Interviewer: What is the target, and where does the binder sit?

Designer: It is 2-amino-4-hydroxy-6-hydroxymethyldihydropteridine pyrophosphokinase, a folate-pathway enzyme from Gammaproteobacteria. The site spans helices, strands and loops, mixing charged side chains with aromatic and aliphatic ones. Every structure and binding effect here is a model prediction, not an experimental finding.

Interviewer: The target sequence is MPNGSDQVYLVTGSNSGNSQNYLKKAILLIERIKNTKIITTSSIYQSKSYGPIKQRDYLNQAIHIETKLNPFELLDQVLSVEDNLGRVREERWGPRIIDIDIVFYGDEEISTPNLTIPHYDWKNRDFFIACLEEISCPFVEGNGLSLKKVKKLV

The starting 70-residue minibinder is MTPEEILERMIFYLFREMDKARKFLAYNGVEERYAEDPEEREELREEREEYEEVLAIIMFLYEKLKEASQ

Here is the predicted structure of the unmutated complex.
């Protein structure tokens, strides 16, 4: 397995209270991951949920990184970032304040219970596609998925 | 609520449960890898196997409902 790629794409997400602030904190912590550098980040996107118009503030942001970590080492690091930012409730295995998904890791294909790359559902998630397209992720171009329920925030 | 709206909500709830199960498996995998107590490792292994089955069922339903919504 190669150690590293400059074609690694993460998508962060949060639907807890101060979500924009948590997405910003996630970027700062990701920058501190050893042997890893952020190349670019997308704008923050809000996706439509089921409920009132003033719905959940489910927000997403794509991050293009370069890393020397292999996919499983990177997974360990992003899970550590999630843990550092905490949980909605103080239960073991309770929901995290932030989710960080490894959506693509170069051309790697991994299918294990604890890690699936490409992300197992990326083709169905217009919010993943919207933010990844903004930063010119090569793996999502030409997918044709409708983005009708996704908005770019400021 | 229309049948189409009900279907969309069902797909949304399965999506959330699918993500929860996969995150559980990710964190459980790390904990199982570093557990030193044999009894603890066995408990983590049993939890992993249970959630693998739960995830397989949820993914199956999610894909079927997504197909039906097209």
């Amino acid at each position: 397995m190669p150690n590293g790629s400059d074609q690694v794409y993460l998508v962060t997400g949060s639907n807890s209270g101060n979500s924009q602030n948590y997405l910003k904190k996630a970027i700062l912590l990701i920058e501190r991951i050893k042997n890893t550098k952020i190349i670019t980040t997308s704008s923050i996107y809000q996706s439509k949920s089921y409920g009132p118009i003033k719905q959940r503030d489910y927000l997403n942001q794509a991050i293009h990184i370069e890393t020397k970590l292999n996919p499983f080492e990177l997974l360990d690091q992003v899970l550590s970032v999630e843990d550092n930012l905490g949980r909605v409730r103080e239960e073991r295995w309770g929901p995290r304040i932030i989710d960080i998904d490894i959506v693509f890791y170069g051309d790697e294909e991994i299918s294990t219970p604890n890690l699936t790359i490409p992300h197992y559902d990326w083709k169905n998630r217009d919010f993943f596609i919207a933010c990844l397209e903004e930063i010119s992720c090569p793996f999502v171009e030409g997918n044709g998925l409708s983005l009708k329920k996704v908005k770019k925030l400021v | 609520m229309t049948p189409e709206e009900i279907l969309e909500r069902m797909i949304f709830y399965l999506f959330r449960e699918m993500d929860k199960a996969r995150k559980f498996l990710a964190y459980n995998g790390v904990e199982e890898r570093y557990a030193e107590d044999p009894e603890e490792r066995e408990e983590l292994r049993e939890e992993r196997e249970e959630y693998e089955e739960v995830l397989a069922i949820i993914m199956f339903l999610y894909e079927k409902l997504k197909e039906a919504s097209q």

How do they meet?

Designer: Mostly through the binder's first helix, which runs from target Tyr50 past Tyr120 to Leu79 and Trp93. Binder Asp19 forms a salt bridge with target Arg125, and binder Lys23 with target Glu82 and Asp101. Each round mutates the baseline, the best binder so far.

Interviewer: What comes of histidine in place of Phe12, tyrosine in place of Arg22 and glutamine in place of Ala26?

Designer: A large predicted gain, and a new baseline. Tyr22 keeps the arginine's contact with target Tyr120, adds Leu115 and hydrogen-bonds to the Thr116 backbone. Gln26 still meets target Leu79 but also reaches Asn114, bonding to its backbone. His12 gives up steady contact with target Tyr50. Pairing nonpolar contact with backbone hydrogen bonds plausibly helps, though no mutation can be credited alone.

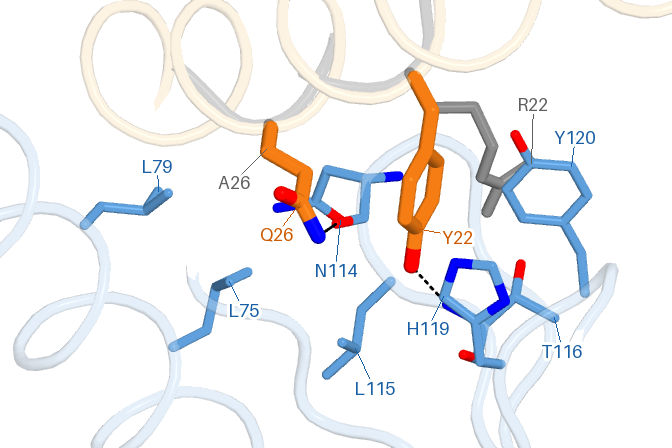
Tyr22 and Gln26 with target Leu79, Asn114, Leu115, Thr116 and Tyr120; old side chains are gray, new ones orange and target residues blue. Here and below, any dashes link polar atoms that lie close in one sampled model; the description keeps to bonds found in a majority of the models.

Interviewer: And tyrosine in place of Arg48, on the second helix?

Designer: It underperforms badly in silico and is dropped. Arg48 rests against target Pro113, but the variant cannot be placed on the target with confidence, so the cause is uncertain.

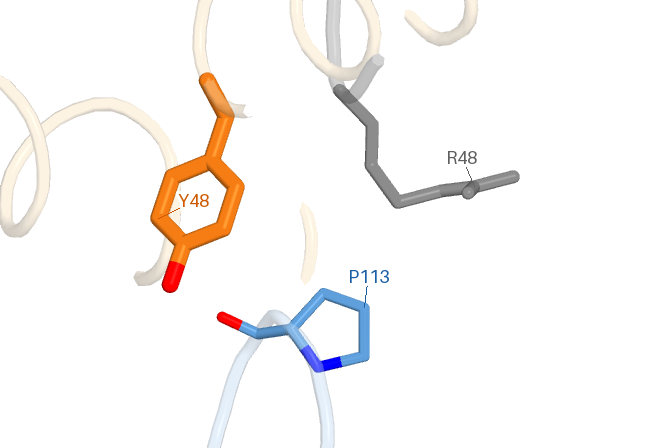
Tyrosine in place of Arg48 near target Pro113, with the variant laid onto the earlier design's pose.

Interviewer: What about arginine in place of Phe15?

Designer: It is predicted to bind more tightly and becomes the baseline. Phe15 lies against target Arg125 and Phe127. Arginine adds a salt bridge to target Asp121 and a hydrogen bond to the Asn124 backbone. Those may outweigh both the nearby positive charge of Arg125 and binder Lys23 losing its bridge to target Asp101.

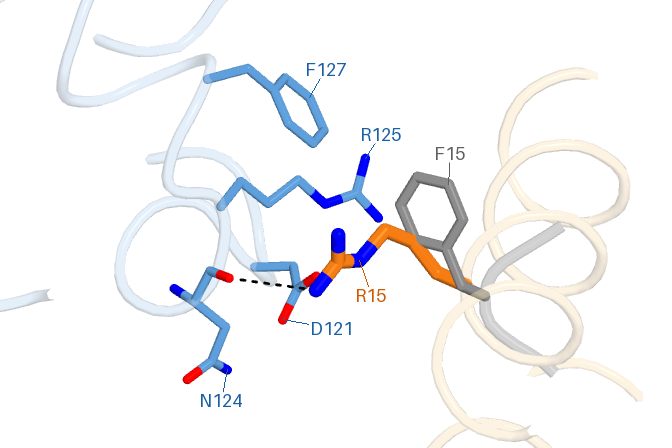
Arginine in place of Phe15, with target Asp121, Asn124, Arg125 and Phe127.

Interviewer: Tryptophan in place of Tyr27?

Designer: It is predicted to be tolerated, and the baseline stands. Tyr27 hydrogen-bonds to target Glu82, Arg96 and the Leu79 backbone. Tryptophan loses those bonds but lies against Leu79, Asp83 and Arg96, so its broader ring may compensate.

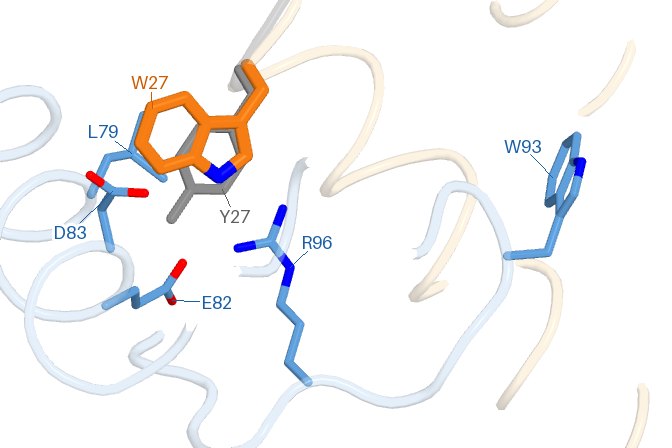
Tryptophan in place of Tyr27, with target Leu79, Glu82, Asp83, Trp93 and Arg96.

Interviewer: How about glutamate in place of Lys20 with leucine in place of Lys66?

Designer: The pair is predicted to boost binding, and both carry forward. Lys20 has no lasting contact, whereas Glu20 bridges to target Arg96, albeit near the negative Asp99. Binder Tyr27 lets go of Arg96. Leu66 touches target Asn124, as lysine does. Shedding positive charge near the target's arginines could help, but the contributions cannot be separated.

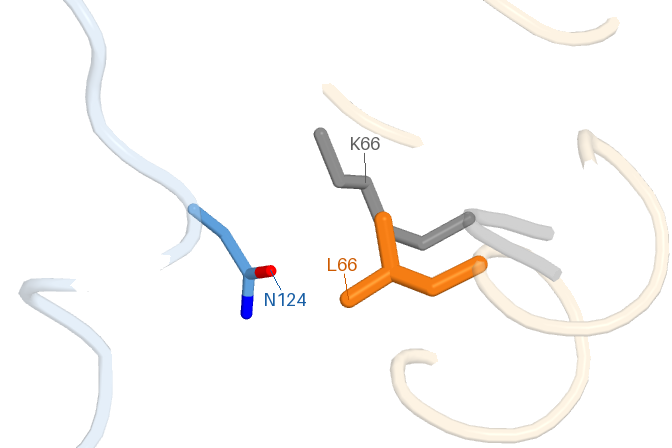
Leucine in place of Lys66, beside target Asn124.

Interviewer: Phenylalanine in place of Leu55?

Designer: That is predicted to be advantageous and joins the baseline. Leu55, on the second helix, has no consistent hold on the target, while the larger ring reaches target Tyr120. It probably extends the nonpolar cover that binder Met18 and Tyr22 give that residue.

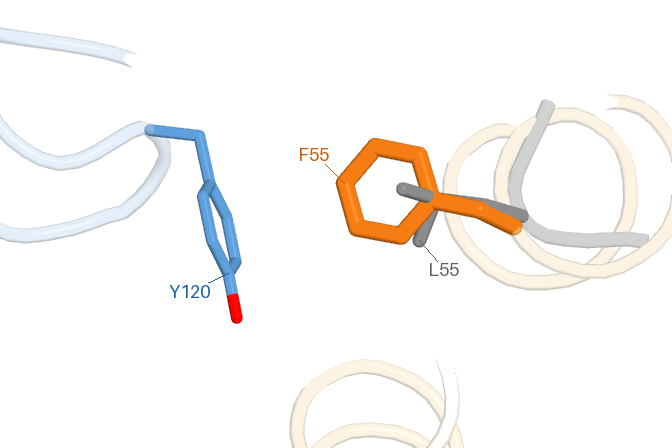
Phenylalanine in place of Leu55, beside target Tyr120.

Interviewer: Tyrosine in place of Arg9, together with leucine in place of Val30?

Designer: Predicted binding is essentially unchanged, so neither is kept. Tyr9 extends from target Tyr50 to Gly51 and Pro52, and Leu30 settles against target Asp76 and Leu79, which valine only grazes. Binder Glu8 loses a hydrogen bond to target Tyr50, perhaps offsetting the added contact.

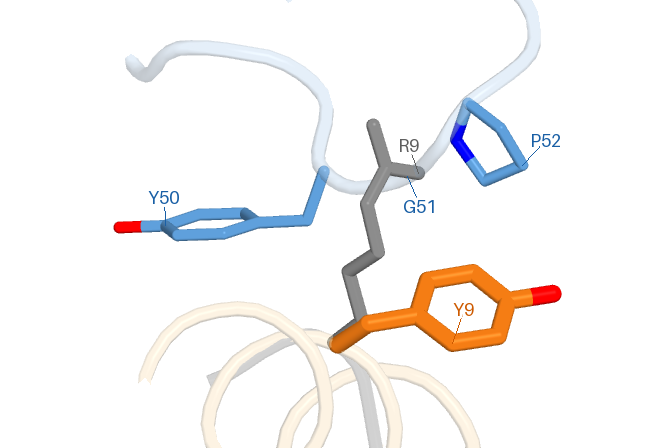
Tyrosine in place of Arg9, with target Tyr50, Gly51 and Pro52.

Interviewer: What follows from methionine in place of Arg15, leucine in place of Arg16 and valine in place of Leu66?

Designer: No real predicted change, and the baseline stays. Met15 retains target Arg125 and Phe127 but loses the bonds to Asp121 and Asn124. Leu16 gives up a hydrogen bond to the target's Tyr50 backbone, and Val66 only brushes Asn124. Relief from charge repulsion might compensate; evidently Arg15's polar bonds are dispensable in this combination.

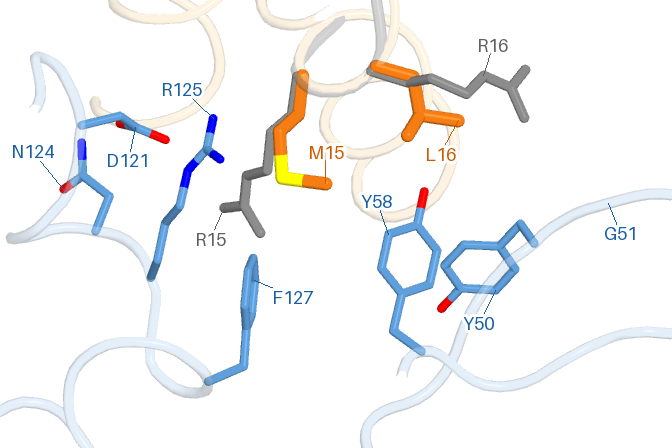
Methionine in place of Arg15 and leucine in place of Arg16, with target Tyr50, Asp121, Asn124, Arg125 and Phe127.

Interviewer: Alanine in place of Glu52?

Designer: It is predicted to be tolerated but is not adopted. The short side chain no longer reaches target Pro113, suggesting that Glu52's contact there contributes little.

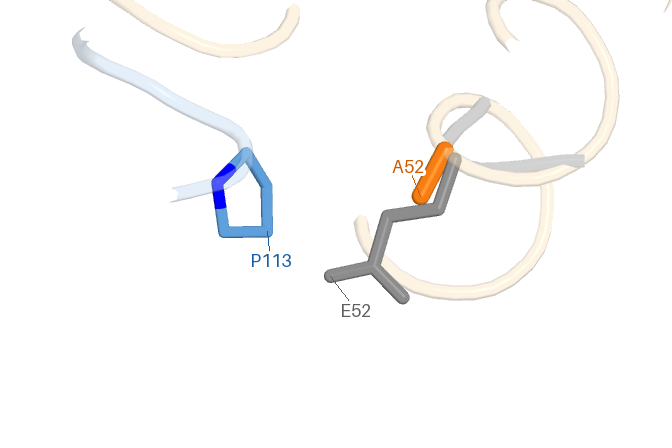
Alanine in place of Glu52, near target Pro113.

Interviewer: Leucine in place of Arg9, leucine in place of His12 and tyrosine in place of Gln26?

Designer: A large predicted loss, so all are discarded. In the baseline, Arg9 and His12 both touch target Tyr50; the leucines hardly do. Tyr26 meets target Leu75, Leu79, Asn114 and Leu115 but lacks glutamine's bond to the Asn114 backbone, and binder Tyr22 loses Leu115. Crowding and the missing bond are plausible causes, as is the looser hold on Tyr50.

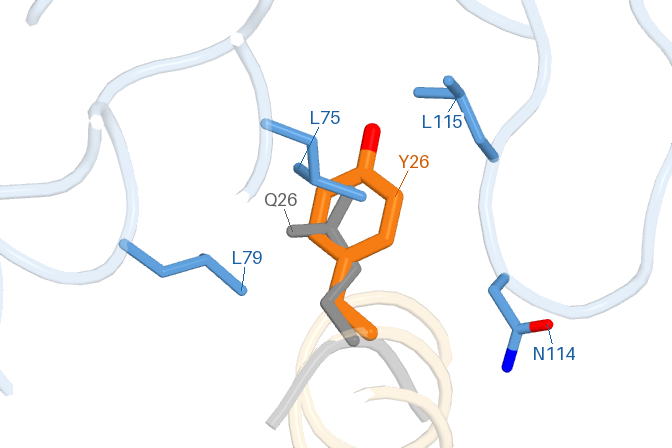
Tyrosine in place of Gln26, with target Leu75, Leu79, Asn114 and Leu115.

Interviewer: Glutamate in place of Arg16, plus lysine in place of Arg33?

Designer: They perform like the baseline in silico and are left out. Glu16 trades the bond to the target's Tyr50 backbone for a salt bridge with Arg96, while Lys33 preserves the bridge to target Asp76. It looks like an even exchange.

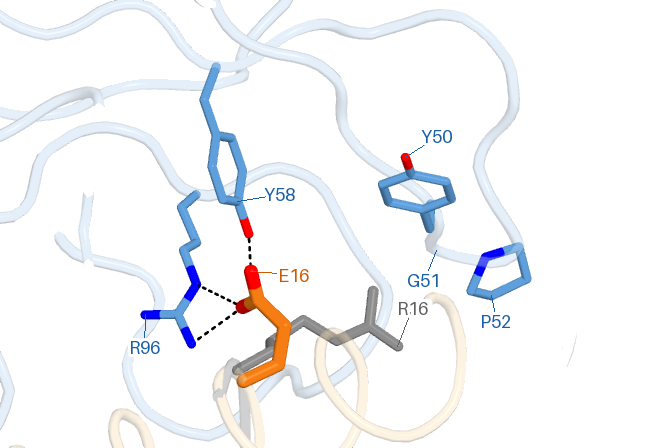
Glutamate in place of Arg16, with target Tyr50 and Arg96.

Interviewer: How do phenylalanine in place of Arg15, proline in place of Phe24 and asparagine in place of Tyr27 fare?

Designer: They are predicted to be severely damaging and are rejected. Phe15 forfeits the bonds to target Asp121 and Asn124. Asn27 bonds to target Arg96 instead of Glu82 and the Leu79 backbone, and binder Glu20 loses its bridge to Arg96. Pro24 still touches target Trp93, but proline lacks the backbone hydrogen a helix needs. Distortion is a reasonable suspicion, though untested alone.

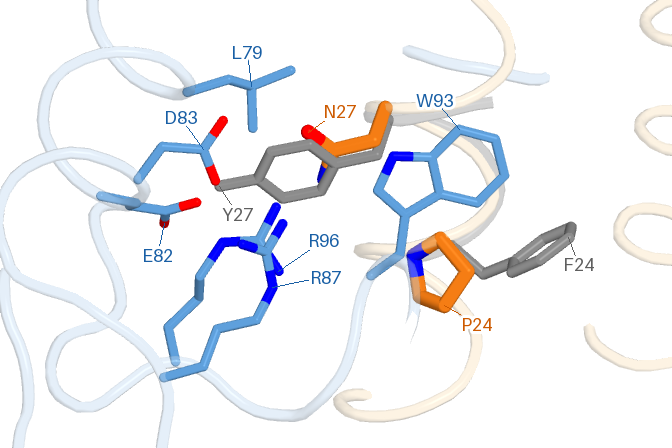
Asparagine in place of Tyr27 and proline in place of Phe24, with target Leu79, Glu82, Trp93 and Arg96.

Interviewer: And tyrosine in place of Arg9 by itself?

Designer: The prediction is neutral, leaving the baseline as it is. The ring shifts the contact from target Tyr50 to Gly51 and Pro52, while binder Tyr13 loses Gly51. Contact seems to be redistributed rather than added.

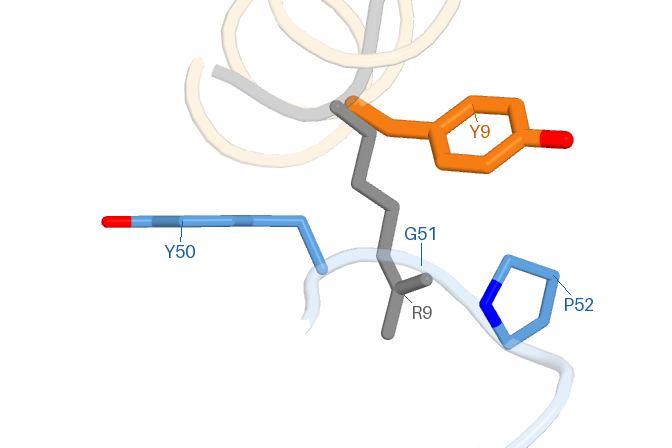
Tyrosine in place of Arg9 as a single mutation, with target Tyr50, Gly51 and Pro52.

Interviewer: Glutamine in place of Glu8 and aspartate in place of Glu31?

Designer: Both together are predicted to be tolerated, though not retained. Glu8 engages target Tyr50 and Lys149, and Glu31 engages target Arg92 and Trp93; neither replacement holds on. Salt bridges at the edges of the site may be worth little because water competes for them.

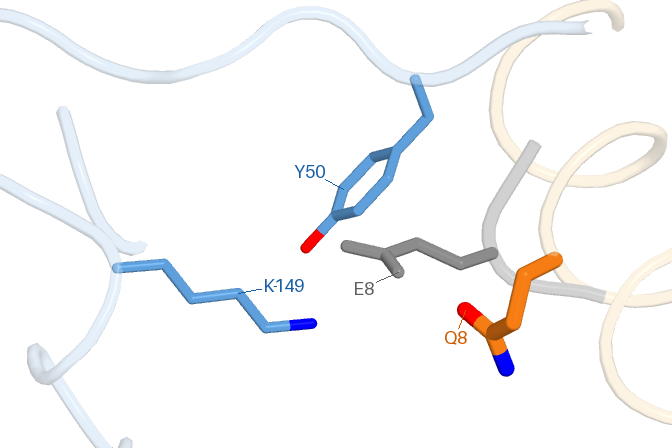
Glutamine in place of Glu8, with target Tyr50 and Lys149.

Interviewer: Leucine in place of His12 with threonine in place of Glu20?

Designer: There is no appreciable predicted difference, and the baseline holds. Leu12 keeps contact with target Tyr50, so that mutation is not inherently damaging. Thr20 loses both the attraction to target Arg96 and the repulsion from Asp99, which may cancel.

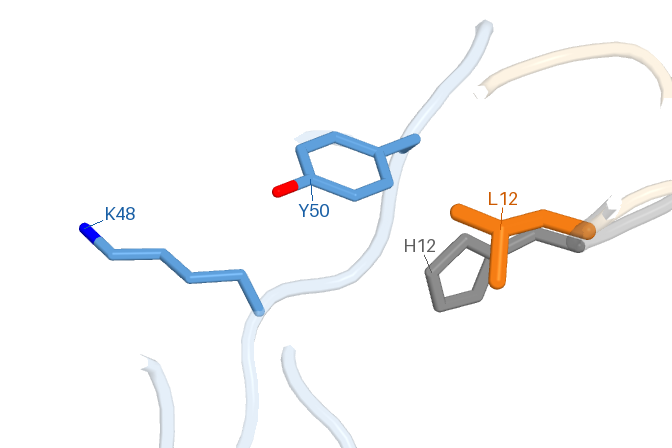
Leucine in place of His12, with target Lys48 and Tyr50.

Interviewer: Leucine in place of Arg9, tyrosine in place of Met18 and tyrosine in place of Arg33?

Designer: This variant is predicted to bind more weakly and is set aside. Leu9 only skims target Tyr50. Tyr18 keeps target Tyr120 but loses Asp121, and binder Phe55 loses Tyr120, hinting at crowding. Tyr33 exchanges the bridge to target Asp76 for contact with Phe72. Any of these could contribute.

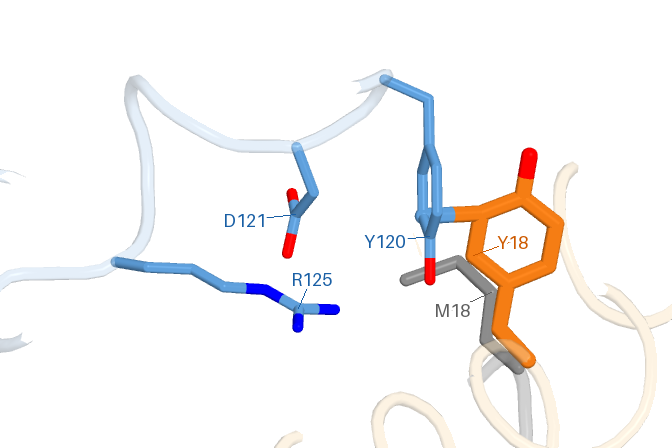
Tyrosine in place of Met18, with target Tyr120, Asp121 and Arg125.

Interviewer: Alanine in place of Gly29?

Designer: It matches the baseline in silico and is not kept. The methyl group firms up a faint contact with target Asn114, apparently too small an addition to matter.

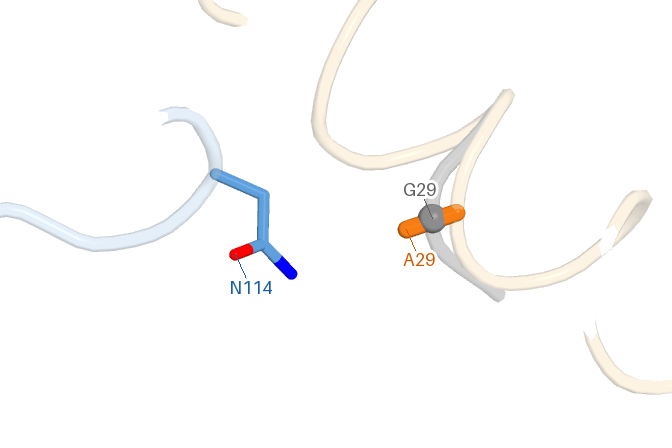
Alanine in place of Gly29, beside target Asn114.

Interviewer: Phenylalanine in place of Tyr27 and phenylalanine in place of Arg33?

Designer: Predicted binding stays level, so the baseline remains. Without a hydroxyl, Phe27 loses its hydrogen bonds and lies against target Leu79 and Asp83. Phe33 leaves target Asp76 for Phe72, which binder Val30 also reaches. Nonpolar contact may make up for the lost polar bonds.

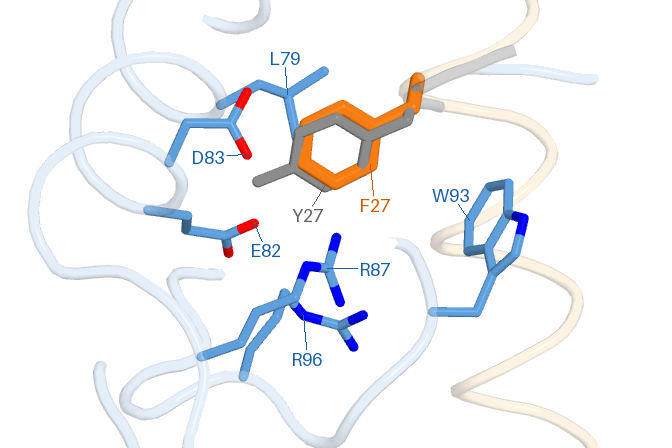
Phenylalanine in place of Tyr27, with target Leu79, Glu82, Asp83 and Trp93.

Interviewer: Which design comes out best overall?

Designer: The one carrying His12, Arg15, Glu20, Tyr22, Gln26, Phe55 and Leu66. It far outperforms the start in silico, with a confidently predicted interface.

Its sequence is MTPEEILERMIHYLRREMDEAYKFLQYNGVEERYAEDPEEREELREEREEYEEVFAIIMFLYEKLLEASQ

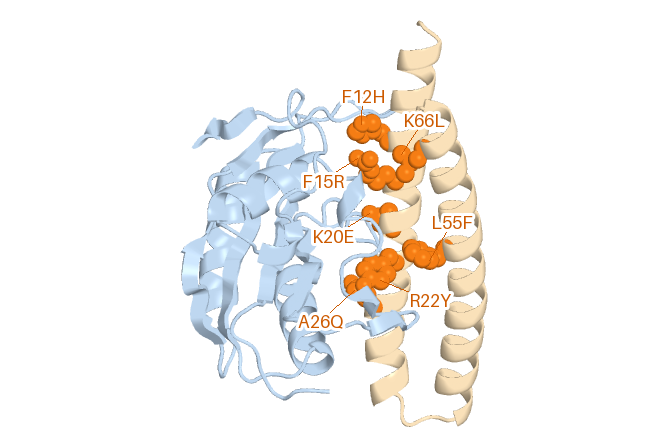
The whole final complex, with the target pale blue, the binder pale orange and side chains that differ from the start as orange spheres.

Interviewer: So what does this target want from a binder?

Designer: The predictions favor an intact helix combining nonpolar contact with hydrogen bonds to the target's backbone. Binder Tyr22 and Gln26 do that along target Asn114 to Thr116, although they are only introduced together. Around target Tyr120, the favored arrangement is flexible Met18 with aromatic Phe55. Arginine beats phenylalanine at binder position 15, beside target Asp121, with methionine tolerated in combination. Position 27 accepts any of tyrosine, tryptophan or phenylalanine against target Leu79.

Binder Asp19 and Lys23 supply complementary charges but are never varied. Glu20 and Leu66 help as a pair, though other residues are tolerated there, as they are at positions 8, 16, 31, 33 and 52.

The clearest thing to avoid is tyrosine in place of Arg48. Proline at 24, asparagine at 27, tyrosine at 18 or 26 and leucine at 9 also warrant caution, though each appears only within combinations predicted to diminish binding.